Substitutions in a nanobody against a bacterial MbtH protein

The target, MbtH: MAEQEYLVVRNDEEQFSIWAQDAPVPAGWQATGFAGSRDRCLAHIDEVWTDMRPRSLRVAMGEA

The starting nanobody: EVQLVESGGGLVQPGGSLTLSCAASGFTGEFMLRAWYRQAPGKKRELVAGILLAGGTNYMDSVKGRFTISRDNAKNSVYLQMNSLRAEDTAVYYCAALGVYAGGELYWGQGTLVTVSS

Backbone model:
């Protein structure tokens, strides 16, 4: 069974989402190098997204 | 138009409890992240708790064991149960959400005030 493959993508705020592998990644988002089924991508994000503050907030706070 | 509406804030004594709610409307689809942030007057906004679509949670150290984030995806809602409240928890609490698919921005609610005072 062919299953839709997704990319884990990240934006300049260091936030994570997913995107269909077959389509161009939207402006402002970049592939992280992880790809797989939807569920695998979601599980990967659980593992890697550990500081959920937007980067611009962290920079404004002097912690970037 | 996407709206996040917080409720449940108020005045509570130290040691008390509150439950904050945040309902999303105008969004079709799922959220990758739902989170609560807070900001006290004259202080920087800080992450309180976050929950990811697959269920991963994160809490700031000072609230671990006292606050619990949860969600109801069918209702597009996220909750923050706050127990053992302290004066330093006084702040405006903001709900935030990010869609599961790329191309969107983080959405913010307008905030709900929690005051912990004897």

The site on the target includes a strand carrying Ser17, Ile18 and Trp19, a helix carrying Arg38, Leu42, Ile45 and Asp46, and loops carrying Trp29, Trp49 and Met52. The binder's CDR3 loop lies along the strand, CDR1 and CDR2 face the helix, and framework residues meet the stretch around target Met52. Numbering runs sequentially along each chain, not by an antibody scheme.

The effect of each substitution is inferred from modelling, so structures and outcomes alike are computed rather than measured. Each variant is built on and compared with the working design, the best binder so far.

Is the Met32Leu, Leu53Tyr variant predicted to bind the target more tightly than the starting design?

Result: No, less tightly. Binder Met32 rests against target Ser17, Leu42 and Ile45, and binder Leu53 shares Leu42. A branched leucine or a bulky tyrosine may fit this surface poorly, but the variant cannot be placed reliably enough to tell.

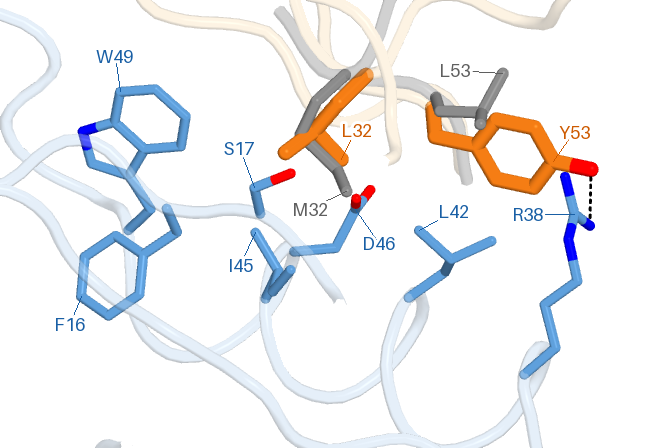
Met32Leu and Leu53Tyr, with old side chains in gray, new ones in orange, and target residues including Ser17, Leu42 and Ile45 in blue. Here and below, any dashes link polar atoms that lie close in one sampled model; the text counts only contacts that most of the models share.

Do Gly50Ser, Gly56Pro and Gly99Leu make the modelled association less stable?

Result: Yes, far less stable. Binder Gly50 grazes target Met52, while the backbones of Gly56 and Gly99 hydrogen-bond to target Asp46 and Ser17, respectively. No dependable structure emerges. Proline has no amide hydrogen to offer Asp46, which is one plausible cause.

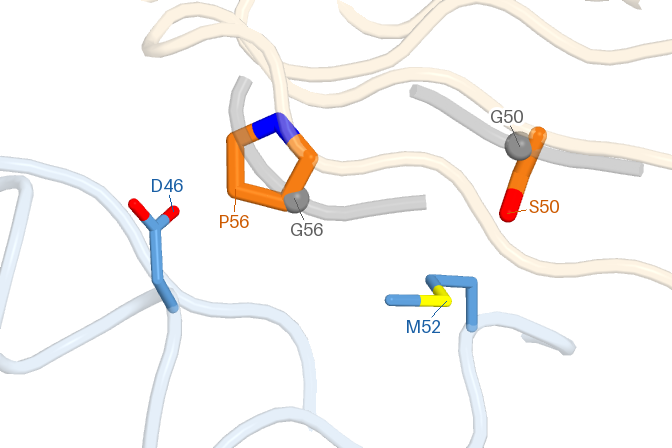
Gly56Pro and Gly50Ser beside target Asp46 and Met52.

Do Tyr101Leu and Gly103Leu raise, lower or preserve predicted binding?

Result: They lower it. Binder Leu101 keeps the tyrosine's contacts with target Ile18 and Trp19, loses Tyr6 and gains a backbone hydrogen bond to Ser17. Binder position 103 remains peripheral. However, binder residues 99, 100 and 102 lose their backbone bonds to the target strand, suggesting that CDR3 is less well seated.

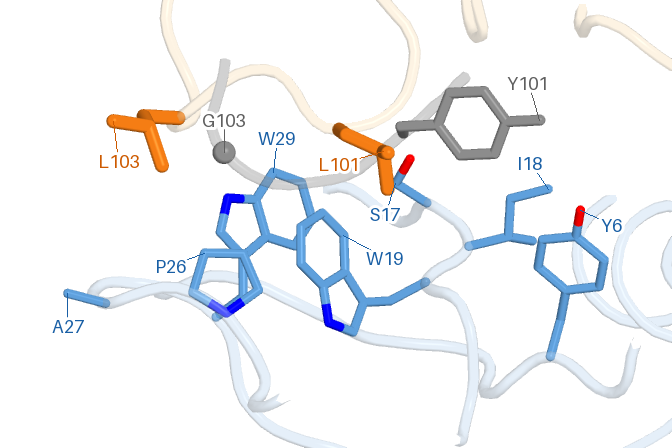
Tyr101Leu and Gly103Leu with target Tyr6, Ile18, Trp19 and Trp29.

Weaker or stronger in prediction: the binder with Ala54His and Val100Leu?

Result: Weaker. Binder His54 touches target Ala43 as well as Leu42. Binder Leu100 still leans on target Ile18, but its backbone bonds to Ser17 instead of Ile18. Either that shift or a larger, polar residue against the helix could be responsible.

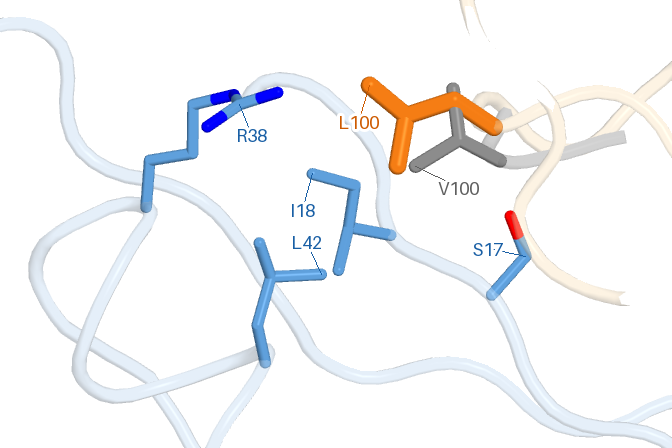
Val100Leu near target Ser17, Ile18, Arg38 and Leu42.

Is the Leu33Val, Ala102Leu variant expected to bind more tightly than the working design?

Result: No, far less tightly. Binder Leu33 contacts target Trp49 and Met52, and binder Ala102 pairs with the backbone of target Ile18 beside Pro26 and Trp29. The variant's position is uncertain, but valine may fall short at one spot while leucine crowds the other.

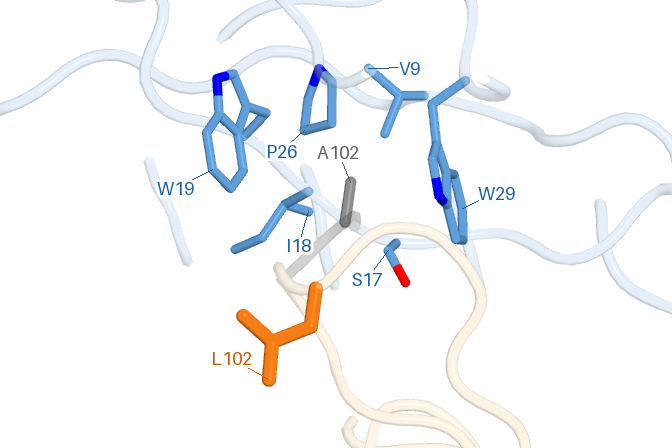
Ala102Leu, overlaid on the earlier design's pose, with target Ile18, Pro26 and Trp29.

Do Asn58Asp and Gly99Pro make the computed association less stable?

Result: No, it becomes more stable, and both substitutions enter the working design. Binder Asp58 stays against target Met52 and adds a hydrogen bond to its backbone, despite the like charge of target Asp51 nearby. Binder Pro99 retains the backbone bond to target Ser17 and may stiffen CDR3. These effects apparently outweigh losses elsewhere, including binder Tyr37's bond to target Met52.

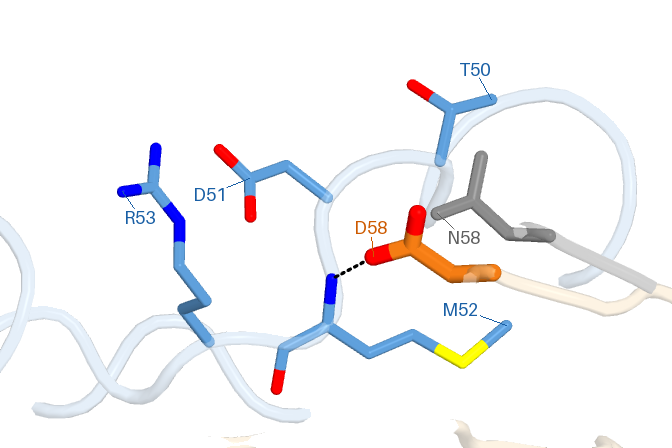
Asn58Asp among target Thr50, Asp51, Met52 and Arg53.

Do Glu30Trp, Ala54His and Gly103Val raise, lower or preserve modelled binding?

Result: They lower it sharply. Binder Trp30 lies against target Arg38 but cannot form glutamate's salt bridge. Binder His54 reaches target Asp46, binder Val103 meets target Trp19, and the bond to target Ser17 passes from binder Pro99 to Val100. The added contacts may be poor compensation for the lost charge pair.

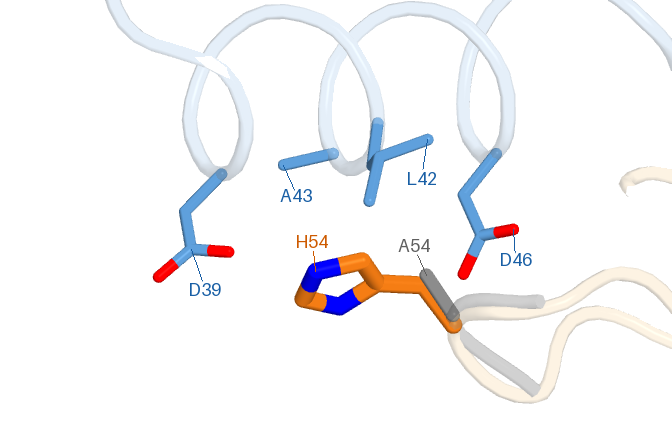
Ala54His beside target Asp39, Leu42, Ala43 and Asp46.

Weaker or stronger: predicted binding with Ala54Trp and Tyr101Leu?

Result: Weaker. Where alanine touches only target Leu42, binder Trp54 also covers target Asp39, Ala43 and Asp46. Binder Leu101 keeps target Ile18 but leaves Tyr6 and Trp19. Shielding acidic groups from water could be costly, as could giving up the aromatic contacts.

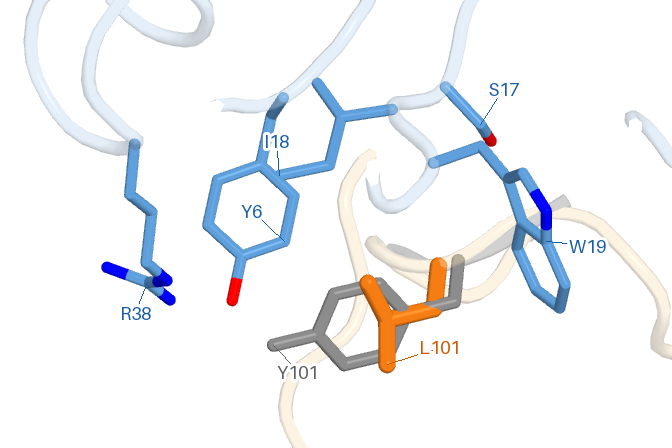
Tyr101Leu with target Tyr6, Ile18 and Trp19.

Is the Leu98Gly, Pro99Val, Tyr101Leu variant predicted to bind more tightly than the working design?

Result: No, less tightly. Binder Gly98 has no side chain to reach target Trp49, binder Val99 loses the bond to target Ser17, and binder Leu101 retains only target Trp19. CDR3 seems to loosen at several points, so no single substitution can be blamed.

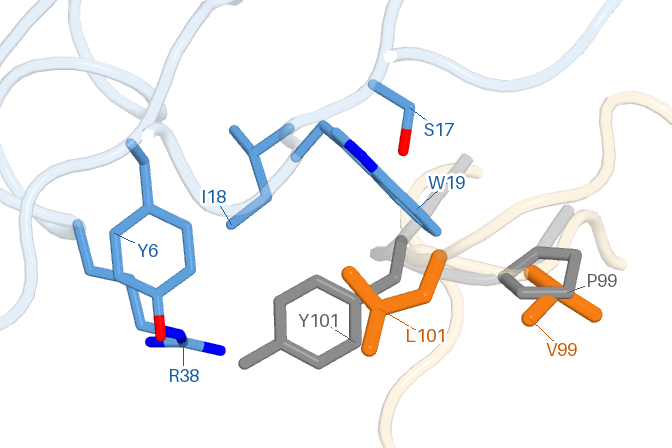
Tyr101Leu and Pro99Val near target Ser17, Ile18 and Trp19.

Do Leu98Trp and Gly103Met make the modelled complex less stable?

Result: Yes, less stable. Binder Trp98 keeps target Trp49, adds Gln15 and Trp29, and hydrogen-bonds to Phe16 and Ser17. Binder Met103 settles on target Trp19 and Pro26. Yet binder Pro99 loses its bond to target Ser17, and binder Tyr37 leaves target Pro54, so the extra bulk may disturb the existing fit.

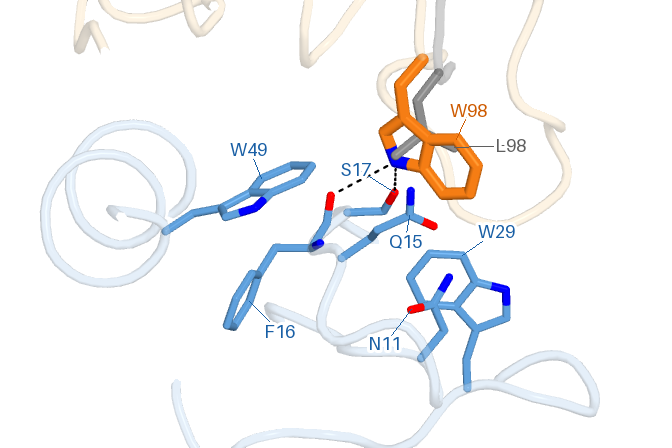
Leu98Trp among target Gln15, Phe16, Ser17, Trp29 and Trp49.

Do Val100Leu, Tyr101Phe and Glu105Asp raise, lower or preserve expected binding?

Result: They raise it, and all three are carried forward. Binder Leu100 keeps both its packing and its backbone pairing with target Ile18. Binder Phe101 still meets target Tyr6, Ile18 and Trp19, and binder position 105 makes no lasting contact either way. The unchanged contacts do not explain the gain, though they show that Leu100 can fit with Ala54 and Pro99 present.

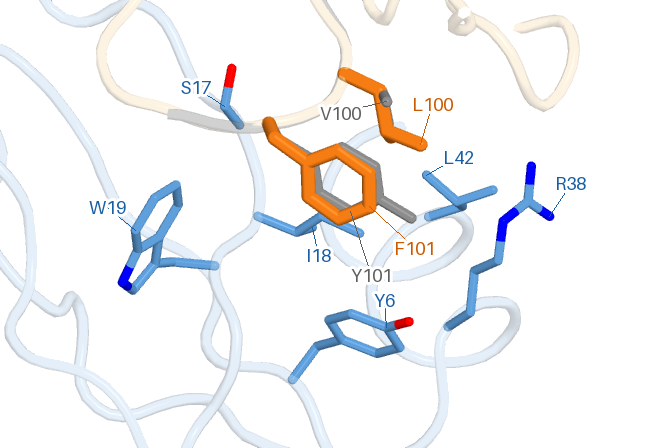
Tyr101Phe and Val100Leu with target Tyr6, Ile18 and Trp19.

Weaker or stronger, as modelled: the binder with Phe101Ile and Gly104Asp?

Result: Stronger, and this becomes the working design. Binder Ile101 holds target Ile18 and Trp19 but loses Tyr6, while binder Asp104, like the glycine, only brushes target Trp29. No new contact accounts for the improvement. Evidently position 101 can do without an aromatic ring.

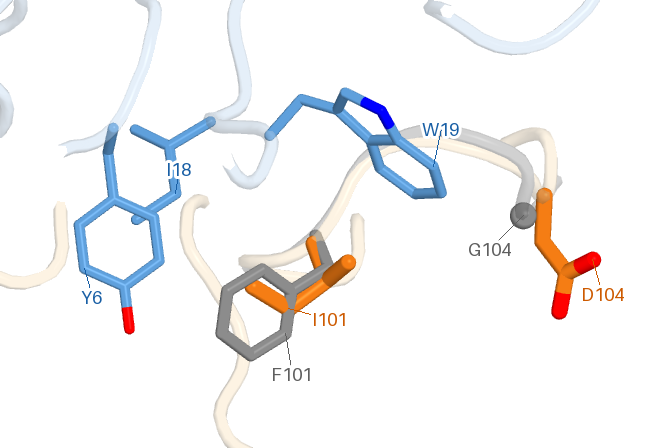
Phe101Ile and Gly104Asp with target Tyr6, Ile18 and Trp19.

Is the Leu33Lys, Leu52Tyr, Ala54Ile variant computed to bind more tightly than the working design?

Result: No, much less tightly. Binder Leu33 meets target Trp49, binder Leu52 spans target Ile45, Asp46, Trp49 and Met52, and binder Ala54 touches target Leu42. Added charge and bulk probably suit this largely nonpolar patch badly, although there is no trustworthy structure to confirm it.

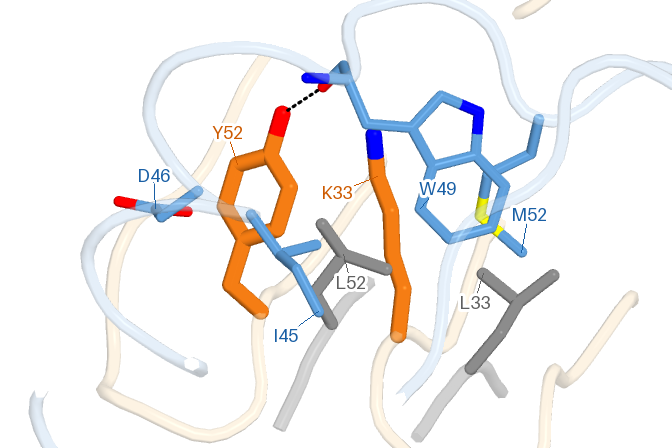
Leu52Tyr and Leu33Lys near target Ile45, Asp46, Trp49 and Met52.

Do Glu30Gln and Gly103Leu make the predicted association less stable?

Result: Yes, stability falls. Binder Gln30 trades the salt bridge with target Arg38 for a hydrogen bond, and binder Leu103 reaches target Trp19. As with Trp30, losing the charge may matter, but both variants also replace binder Gly103.

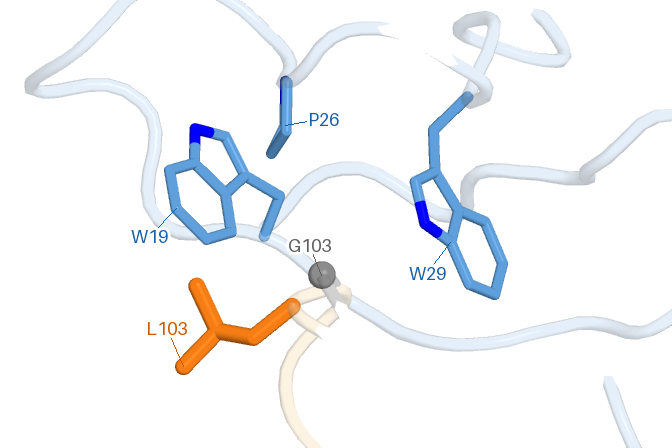
Gly103Leu beside target Trp19, Pro26 and Trp29.

Do Leu100Ser and Gly103Met raise, lower or preserve computed binding?

Result: They lower it greatly. Binder Ser100 keeps the backbone pairing with target Ile18 but no longer packs against it, while binder Met103 gains a backbone bond to target Trp29. This suggests that the strand needs nonpolar cover as well as hydrogen bonds, though the methionine may share the blame.

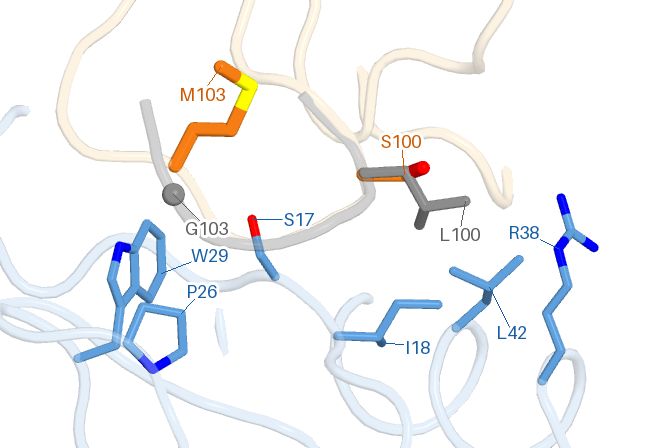
Leu100Ser and Gly103Met with target Ser17, Ile18, Pro26 and Trp29.

Weaker or stronger: expected binding with Asp58His and Gly103Val?

Result: Much weaker. Binder His58 remains against target Met52, but its hydrogen bond moves from that residue's backbone to Thr50's. Binder Val103 just skims target Trp19. Contacts are gained elsewhere, so the moved bond and the lost flexibility of glycine are only tentative explanations.

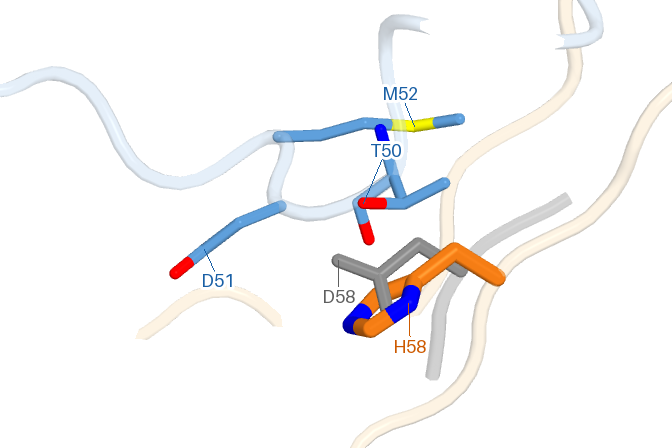
Asp58His near target Thr50, Asp51 and Met52.

Is the Met32Glu, Gly103Tyr variant predicted to bind more tightly than the working design?

Result: No, less tightly. Binder Glu32 keeps target Ile45, loses Leu42 and brings a negative charge close to Asp46, while binder Tyr103 rests on target Trp19. Repulsion and reduced nonpolar contact are plausible costs, though inseparable from the change at 103.

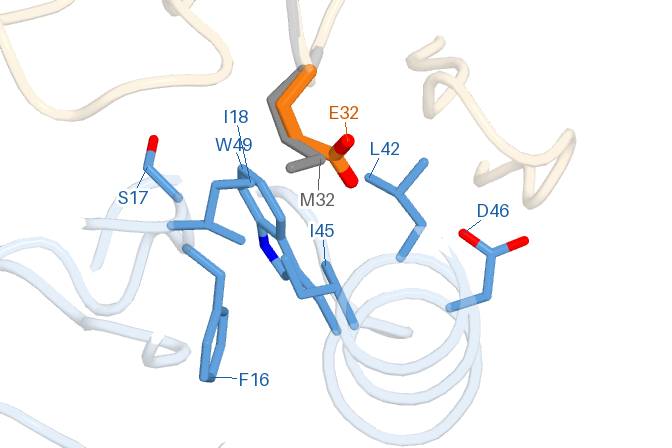
Met32Glu among target Ser17, Leu42, Ile45 and Asp46.

The best design overall carries Asn58Asp, Gly99Pro, Val100Leu, Tyr101Ile, Gly104Asp and Glu105Asp. Its interface is modelled with confidence, and it is predicted to bind far better than the start.

Its sequence: EVQLVESGGGLVQPGGSLTLSCAASGFTGEFMLRAWYRQAPGKKRELVAGILLAGGTDYMDSVKGRFTISRDNAKNSVYLQMNSLRAEDTAVYYCAALPLIAGDDLYWGQGTLVTVSS

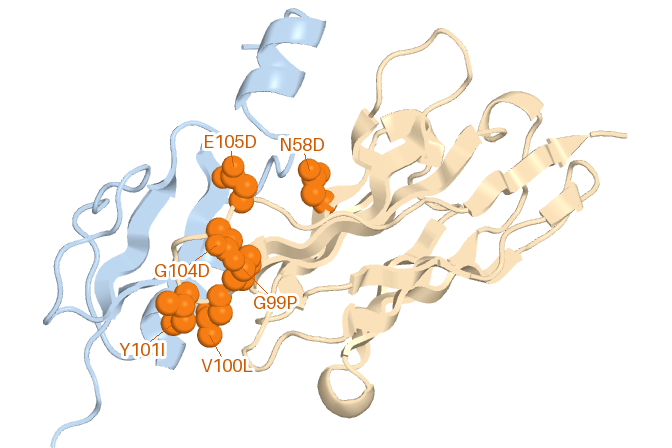
The whole final complex, with the target in pale blue, the binder in pale orange, and side chains that differ from the start as orange spheres.

The predictions favor a CDR3 whose backbone bonds to the target strand, with binder Pro99 meeting target Ser17 and binder positions 100 and 102 pairing with target Ile18. They favor nonpolar side chains around those bonds: leucine at 98 against target Trp29 and Trp49, leucine at 100 and isoleucine or phenylalanine at 101 over target Ile18 and Trp19, and a small alanine at 102.

Toward the helix and the loop beyond it, the favored binder keeps Met32, Leu33, Leu52, Leu53 and Ala54 on the nonpolar surface of target Leu42, Ile45, Trp49 and Met52, with framework Tyr37 and Leu47 alongside. Polar links border this patch: binder Glu30 to target Arg38, the binder Gly56 backbone to target Asp46, and binder Asp58 to the target Met52 backbone.

The predictions disfavor binders with charge at 32 or 33, bulk at 54 or 102, proline at 56, serine at 100, leucine at 101, or any of the larger residues tried in place of Gly103. Because substitutions always come in groups here, each preference is an inference. Across the series, preserving backbone bonds and a close nonpolar fit appears to count for more than adding contacts with larger side chains.